# Side-chain swaps in a minibinder against ribosomal protein bL17

The target was large ribosomal subunit protein bL17 from the Patescibacteria group: MRHLKKGKKFGRLRGDRRAFLRNLVNDLLRVGKIETTETRAKAIRPVAERLITIAKAQTLASRRLLLSRVHNVKIMEKLMRDIGPRYAERPGGYLRIVKLGKSRKRDGGRVARIEFV

The starting design, a 93-residue minibinder, was the first lead: ETKEEKEKEFANIIYAMLWQYIPAELLEGSGVKIKVKAKLIKDEETGEEIYEVKVTVEKPDKSKEFTLKIKPDEVMSDSIFDMFDEVVDFLEQ

The two are predicted to dock like this:
Amino acid sequence: MRHLKKGKKFGRLRGDRRAFLRNLVNDLLRVGKIETTETRAKAIRPVAERLITIAKAQTLASRRLLLSRVHNVKIMEKLMRDIGPRYAERPGGYLRIVKLGKSRKRDGGRVARIEFV
Amino acid sequence: ETKEEKEKEFANIIYAMLWQYIPAELLEGSGVKIKVKAKLIKDEETGEEIYEVKVTVEKPDKSKEFTLKIKPDEVMSDSIFDMFDEVVDFLEQ
């Protein structure tokens, strides 16, 4: 029961904790915008922008690198076929963060929207 | 922005991510304190921003410090999550 949360169960939960944080990036790339806390938006923006920059190279190597980073063939394909070409002429700054002027009731975190420029 | 402002913002980002990462049972009512500091180290040849991050975790009777050099686009990398797992392991001991 509760002892299952010790050592050995911890090892299996590592993937779930990592997946939650990484899914924010994948959700942004899949949908084009997400609402989250300002701090989370600031954390994921450089990660997502680096992925877009990699996709702009349009090579087999960039495809492989993207797949290794996102672990999701559909997200990698969207980066290579849609998002990368979309920003071919833009040197950077593909995402903006818009502060929404509200906060979450429980923790007071400021809400922001991160979206494609 | 100043170097100090960038360091504070990056430390706040790492702190918020770590807080989200740690199971709530290990934090609530435990007397645990977590401090994060970041020092900006810029590659003089490439201009890339690299942060030396120090995480100090204090339990009532012991503490531990964790250090990692990381770039802003690596905050979802295995490197940061490996250090976060070490923090969780420490809190469980």

The site combined positive charge with nonpolar surface. The binder's third helix presented aspartates to target Arg14, Arg18 and Arg22, while its first helix and the loop before its third helix covered target Phe20, Leu21, Ala43, Pro46 and Val47. All structures and binding effects described here were computed, not measured.

## Tyr21Arg+Ser77Met

Binder Tyr21, in the first helix, lay against target Arg17 and Arg18, while Ser77 in the binder's loop only grazed target Arg22. The mutant scored far below the starting design and had no reliable pose. An arginine among arginines probably met repulsion, although the methionine may have contributed.

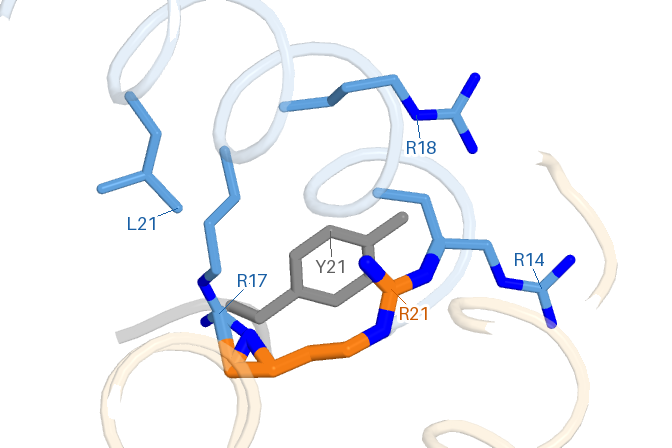
Tyr21Arg is shown with the old side chain gray, the new one orange, and target Arg14, Arg17, Arg18 and Leu21 blue. These views use one predicted model apiece and draw its polar contacts as dashes; only those that persist from model to model count as bonds in the text.

## Gln20Val+Met76Leu

Binder Gln20, in the first helix, touched target Phe20 and hydrogen-bonded to Arg40. In the binder's loop, Met76 rested on target Leu21 and Val47 and made a backbone hydrogen bond to Arg22. Computed binding went down sharply. No dependable complex emerged, and the lost contacts alone did not establish why this pair fared so poorly.

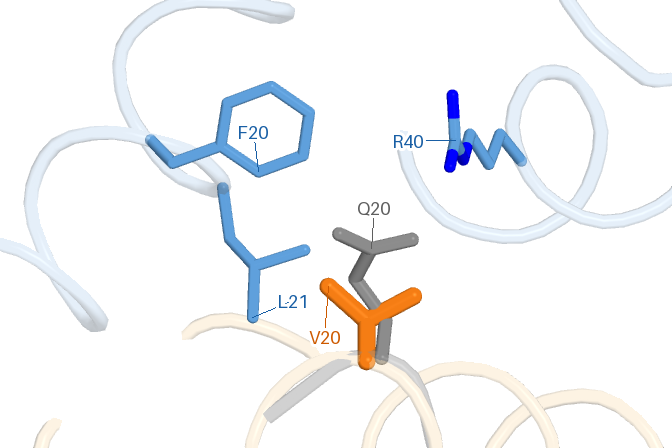
Gln20Val is laid onto the earlier pose beside target Phe20, Leu21 and Arg40.

## Pro72Ile+Val75Ala

These binder loop residues touched target Pro46 and Ala43, respectively. Swapping both was predicted to be very harmful, and the binder could not be placed with confidence. Removing proline may have loosened the loop, while alanine offered less nonpolar surface than valine.

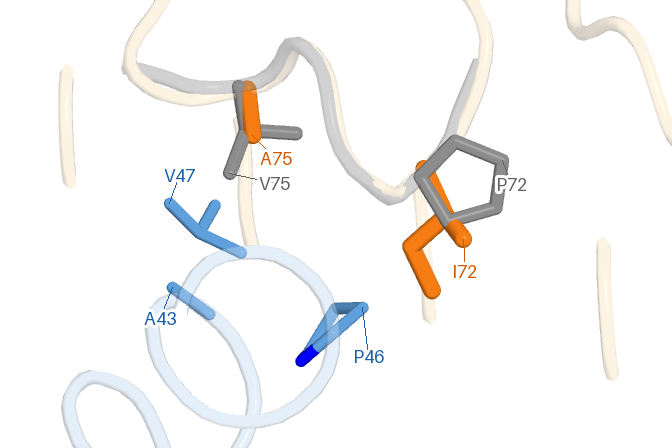
Pro72Ile+Val75Ala is laid onto the earlier pose near target Ala43, Pro46 and Val47.

## Tyr21Glu+Phe81Trp

Binder Tyr21 met target Arg17 and Arg18, and binder Phe81, in the third helix, met target Arg18, Leu21 and Arg22. This mutant scored far below the current lead, with an uncertain pose. Glutamate's complementary charge may not have made up for the lost ring, or tryptophan may have been too bulky.

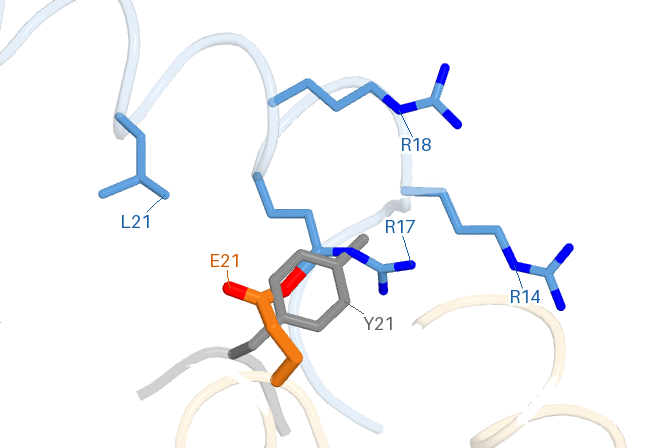
Tyr21Glu appears with target Arg14, Arg17, Arg18 and Leu21.

## Glu25Asp+Asp78Pro

Glu25, in the binder's second helix, had no lasting target contact, whereas Asp78, opening its third helix, formed salt bridges with target Arg18 and Arg22. Computed binding went down, and no trustworthy pose remained. Proline cannot form those bridges, which plausibly contributed.

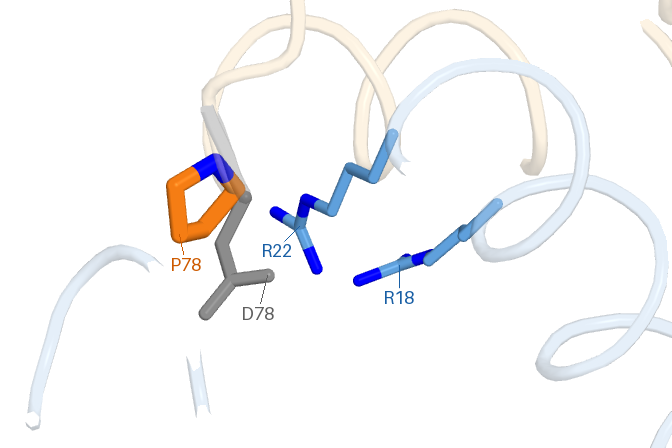
Asp78Pro is laid onto the earlier pose beside target Arg18 and Arg22.

## Val75Phe+Asp85Tyr

Binder Val75 touched target Ala43, and binder Asp85, in the third helix, paired with target Arg14, Arg17 and Arg18. The swaps were predicted to be harmful and left the binder's position unresolved. Either the loss of a well-placed negative charge or crowding at the loop could have been responsible.

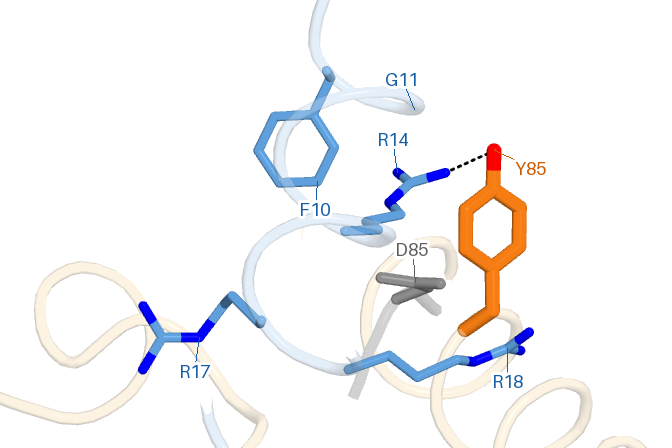
Asp85Tyr is drawn with target Phe10, Gly11, Arg14, Arg17 and Arg18.

## Phe10Trp

The binder's own Phe10, in the first helix, made no consistent contact with the target. The mutant scored level with the current lead and was not kept. Tryptophan only brushed target Arg50, but the pose shifted. Among other changes, binder Met17 reached target Val47 while binder Ile13 left target Ala43, so gains and losses apparently balanced.

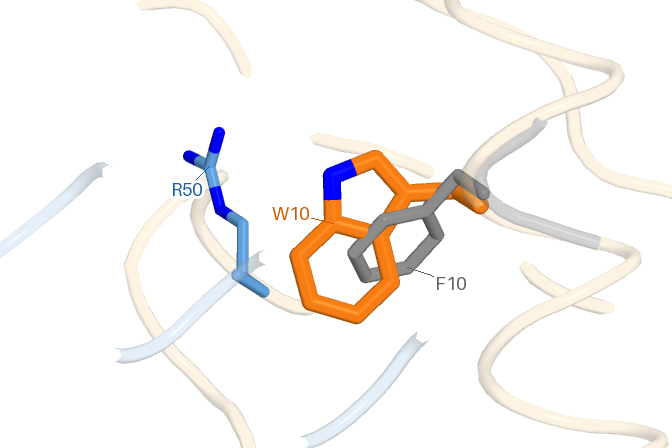
Phe10Trp is shown near target Arg50, with the old binder laid onto the new pose.

## Tyr21Leu+Glu25Asp

Binder Tyr21 leaned on target Arg17 and Arg18, while binder Glu25 had no regular partner. A large drop in computed binding followed, with no credible pose. Leucine is nonpolar but lacks the flat aromatic face that suits arginine, a likely though not isolated cause.

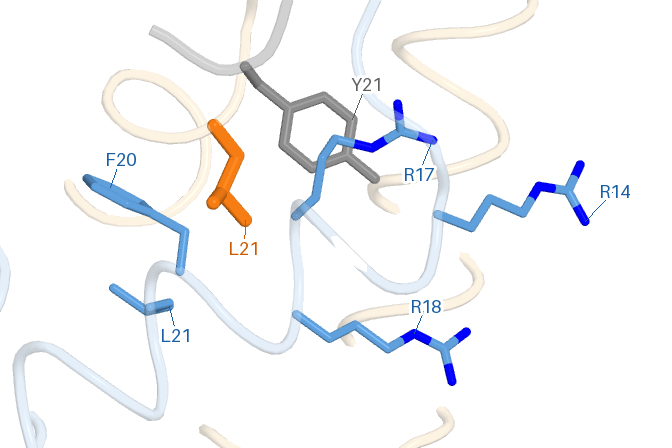
Tyr21Leu appears with target Arg14, Arg17, Arg18, Phe20 and Leu21.

## Pro72Met+Asp78Glu

Binder Pro72 sat against target Pro46, and binder Asp78 bridged to target Arg18 and Arg22. The pair scored far below the current lead and gave no reliable complex. Charge was conserved, so the longer acid or a more flexible loop may have been the problem.

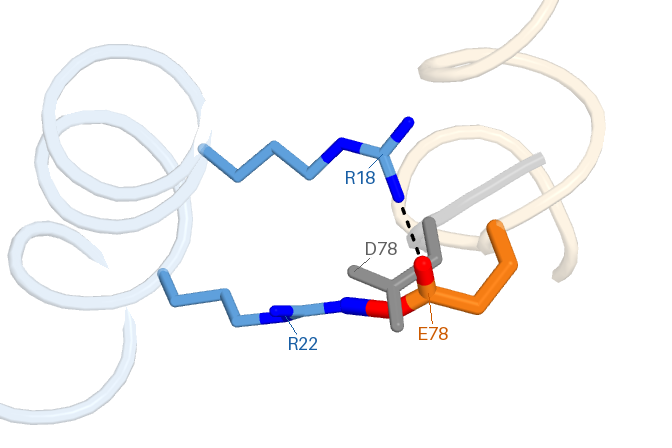
Asp78Glu is drawn beside target Arg18 and Arg22.

## Tyr21Ile+Glu92Ile

Binder Tyr21 contacted target Arg17 and Arg18, while Glu92, late in the binder's third helix, had no stable contact. Computed binding fell steeply, and the pose became uncertain. Positive, negative and aliphatic replacements for Tyr21 had now all fared badly, suggesting that its ring mattered, although each came with a second swap.

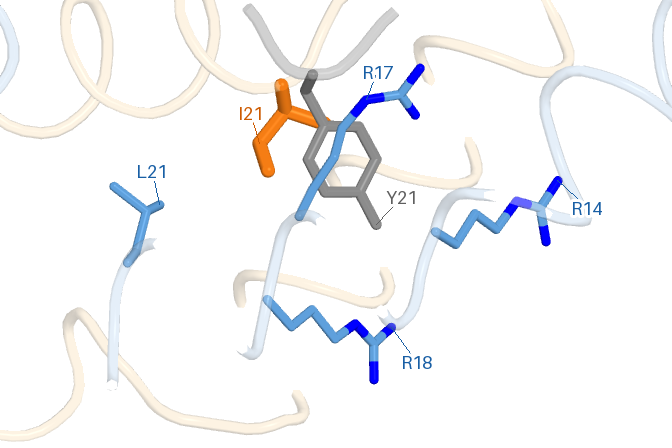
Tyr21Ile is shown with target Arg14, Arg17, Arg18 and Leu21.

## Ile13Phe+Met76Leu

Binder Ile13, in the first helix, touched target Lys42 and Ala43, and binder Met76 lay on target Leu21 and Val47. The mutant scored above the starting design and became the current lead.

In a shifted pose, binder Phe13 covered target Pro46, Val47 and Arg50. Binder Leu76 kept the backbone hydrogen bond to target Arg22 and touched Val47 and Arg69. Binder Ala16 moved from target Thr39 to Ala43, binder Met17 reached target Val47, and binder Gln20 left target Phe20. The larger ring may have seated the helix better on this nonpolar patch. Neither swap was tested alone, however, and the poor result of Gln20Val+Met76Leu suggested that context mattered.

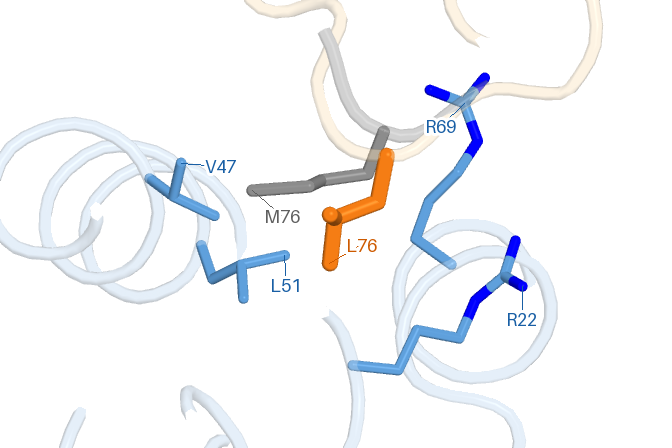
Met76Leu is shown with target Arg22, Val47, Leu51 and Arg69, the old binder laid onto the new pose.

## Gln20Leu+Glu74Asp

Binder Gln20 now rested on target Arg40, and Glu74 in the binder's loop skimmed target Arg50 and Arg69. The swaps were predicted to be harmless but brought no gain and were dropped. Binder Leu20 reached target Phe20, Leu21 and Ala43, and binder Asp74 formed a salt bridge with target Arg69. These added contacts did not explain the unchanged result.

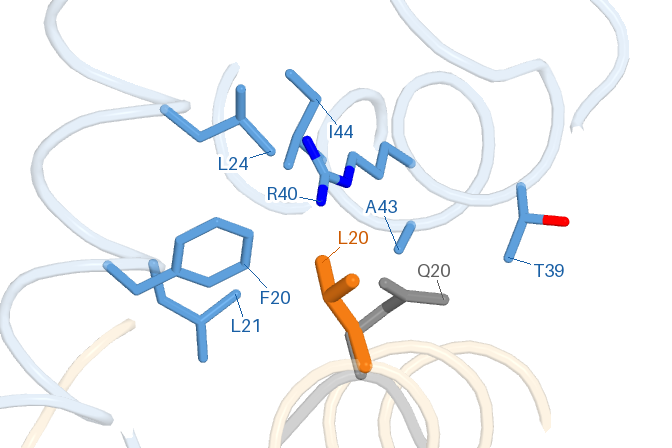
Gln20Leu appears among target residues including Phe20, Leu21, Arg40 and Ala43.

## Val75Trp+Leu76Gln

In the current lead, binder Val75 nestled against target Val47, Arg50 and Leu51, with a backbone hydrogen bond to Arg69. Binder Leu76 touched target Val47 and Arg69. The mutant scored far lower and could not be positioned reliably. Tryptophan may have overfilled the space, while glutamine brought a polar group to a largely nonpolar contact.

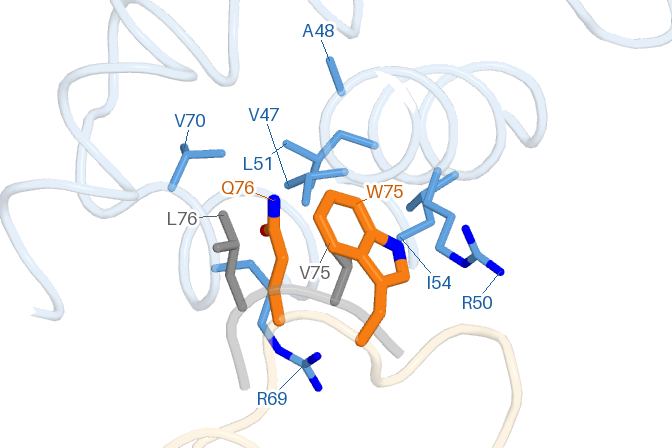
Val75Trp+Leu76Gln is laid onto the earlier pose near target Val47, Arg50, Leu51 and Arg69.

## Phe13Met+Ser77Gln

Binder Phe13 spanned target Pro46, Val47 and Arg50, and binder Ser77 touched target Arg69. Computed binding went down greatly. Binder Met13 retained only target Pro46. Binder Gln77 hydrogen-bonded to the backbone of target Arg69, but the loop's contacts rearranged, and binder Val75 lost its own bond to that residue. The new contacts apparently could not offset the missing ring, the disturbed loop or both.

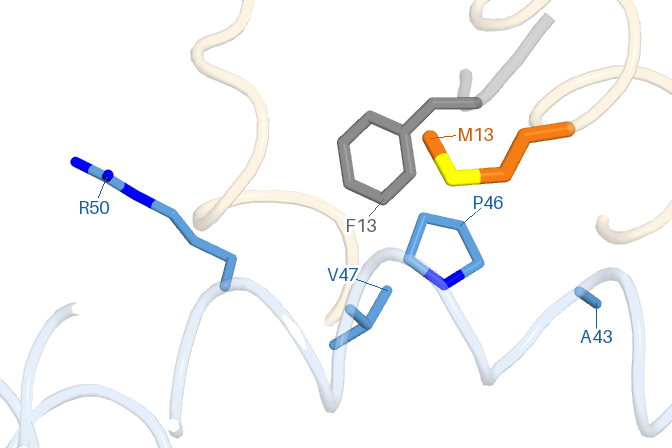
Phe13Met is drawn with target Ala43, Pro46, Val47 and Arg50.

## Gln20Val+Gly29Arg

Binder Gln20 lay against target Arg40, while Gly29, in a binder loop, had no persistent contact. This pair was predicted to be helpful and was carried forward. Binder Val20 kept target Arg40 and added Phe20, whereas binder Arg29 found no steady partner. Compact nonpolar packing was the more visible explanation, but valine's share was not isolated, and it had belonged to a harmful pair before Phe13 was introduced.

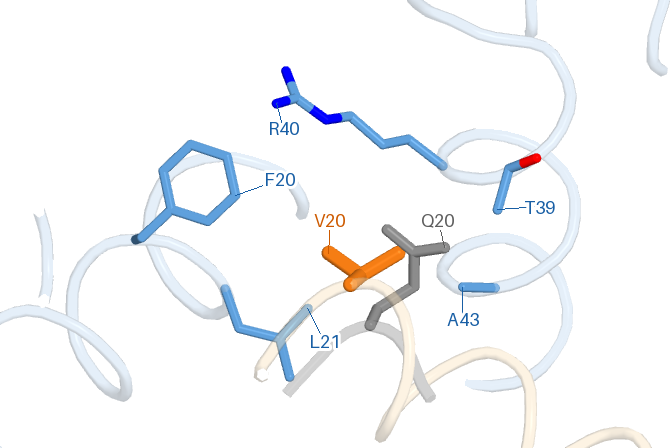
Gln20Val appears with target Phe20, Leu21, Thr39, Arg40 and Ala43.

## Val75Trp+Asp85Pro

Binder Val75 sat against target Val47, Arg50 and Leu51, while binder Asp85 touched target Arg14 and formed salt bridges with Arg17 and Arg18. The mutant scored far below the current lead, without a convincing pose. Tryptophan again risked crowding, and proline removed the charge and probably distorted the third helix.

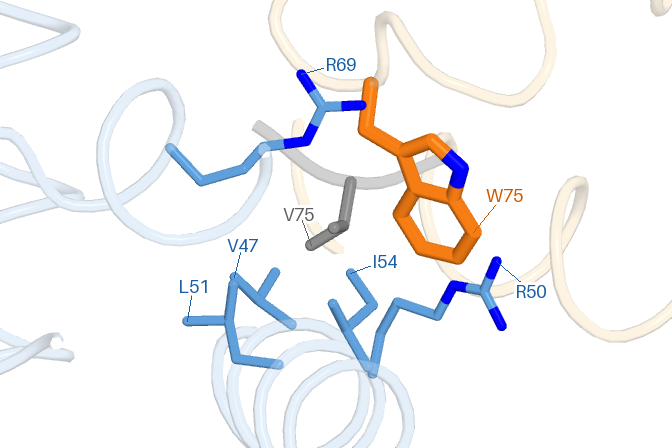
Val75Trp is shown with target Val47, Arg50, Leu51, Ile54 and Arg69.

## Ala16Arg

Binder Ala16, in the first helix, touched target Ala43. Computed binding went up with this single swap, and the mutant became the current lead. Binder Arg16 lay against target Lys42 as well as Ala43, despite the lysine's like charge. Elsewhere, binder Glu92 gained target Phe10 and binder Phe13 lost target Arg50. Packing by the long side chain may have outweighed the repulsion.

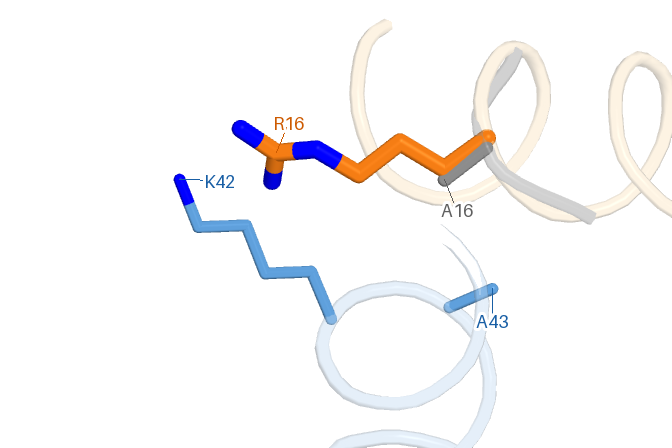
Ala16Arg is drawn beside target Lys42 and Ala43.

## Asp73Glu

Asp73, in the binder's loop, made only glancing contact with target Arg50. Computed binding stayed about the same, and the swap was not kept. Glutamate engaged that arginine just as lightly, suggesting a peripheral position, although binder Phe13 regained its contact with target Arg50.

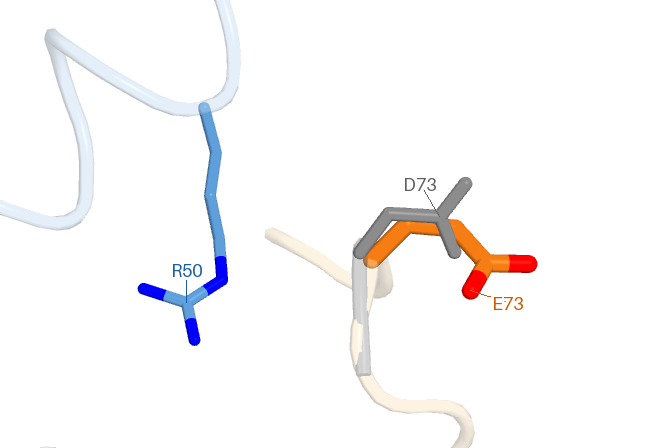
Asp73Glu appears beside target Arg50.

## Ile13Phe+Ala16Arg+Gln20Val+Gly29Arg+Met76Leu

The best design overall combined these swaps and scored far above the start, with a confidently predicted interface: ETKEEKEKEFANFIYRMLWVYIPAELLERSGVKIKVKAKLIKDEETGEEIYEVKVTVEKPDKSKEFTLKIKPDEVLSDSIFDMFDEVVDFLEQ

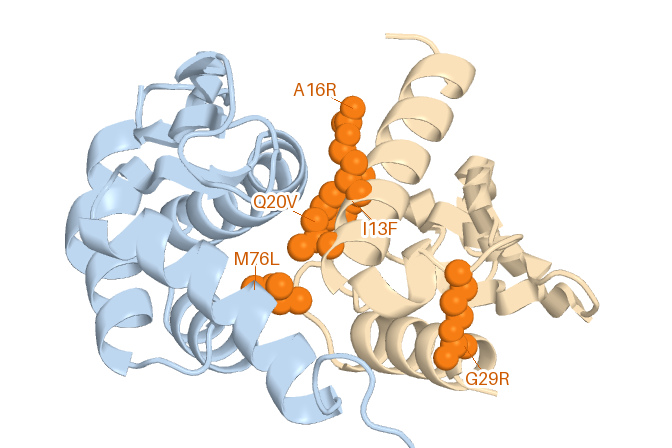
The whole final complex shows the target in pale blue, the binder in pale orange, and side chains that differ from the start as orange spheres.

## What the target wants from a binder

The predictions favored acidic and aromatic side chains facing the target's arginine-rich helix. Binder Asp78, Asp82, Asp85 and Asp89 supplied salt bridges to the cluster of target Arg14, Arg17 and Arg18, with binder Tyr21 and Phe81 packed alongside.

Around target Pro46, Val47 and Leu51, they favored well-fitted nonpolar groups on the binder: an aromatic ring at 13, methionine at 17, a compact valine at 75 and, together with Phe13, leucine at 76. In that setting, binder position 20 accepted valine or leucine near target Phe20. Arginine at binder position 16, against target Lys42 and Ala43, was the only swap predicted to help on its own.

The predictions argued against replacing binder Tyr21, Pro72 or Phe13, resizing Val75, making Leu76 polar, or altering Asp78 or Asp85. These warnings all came from paired swaps, so they indicate likely liabilities. Extra contacts did not always raise computed binding, and the same swap could appear in both helpful and harmful pairs, so each is best judged in the design that will carry it.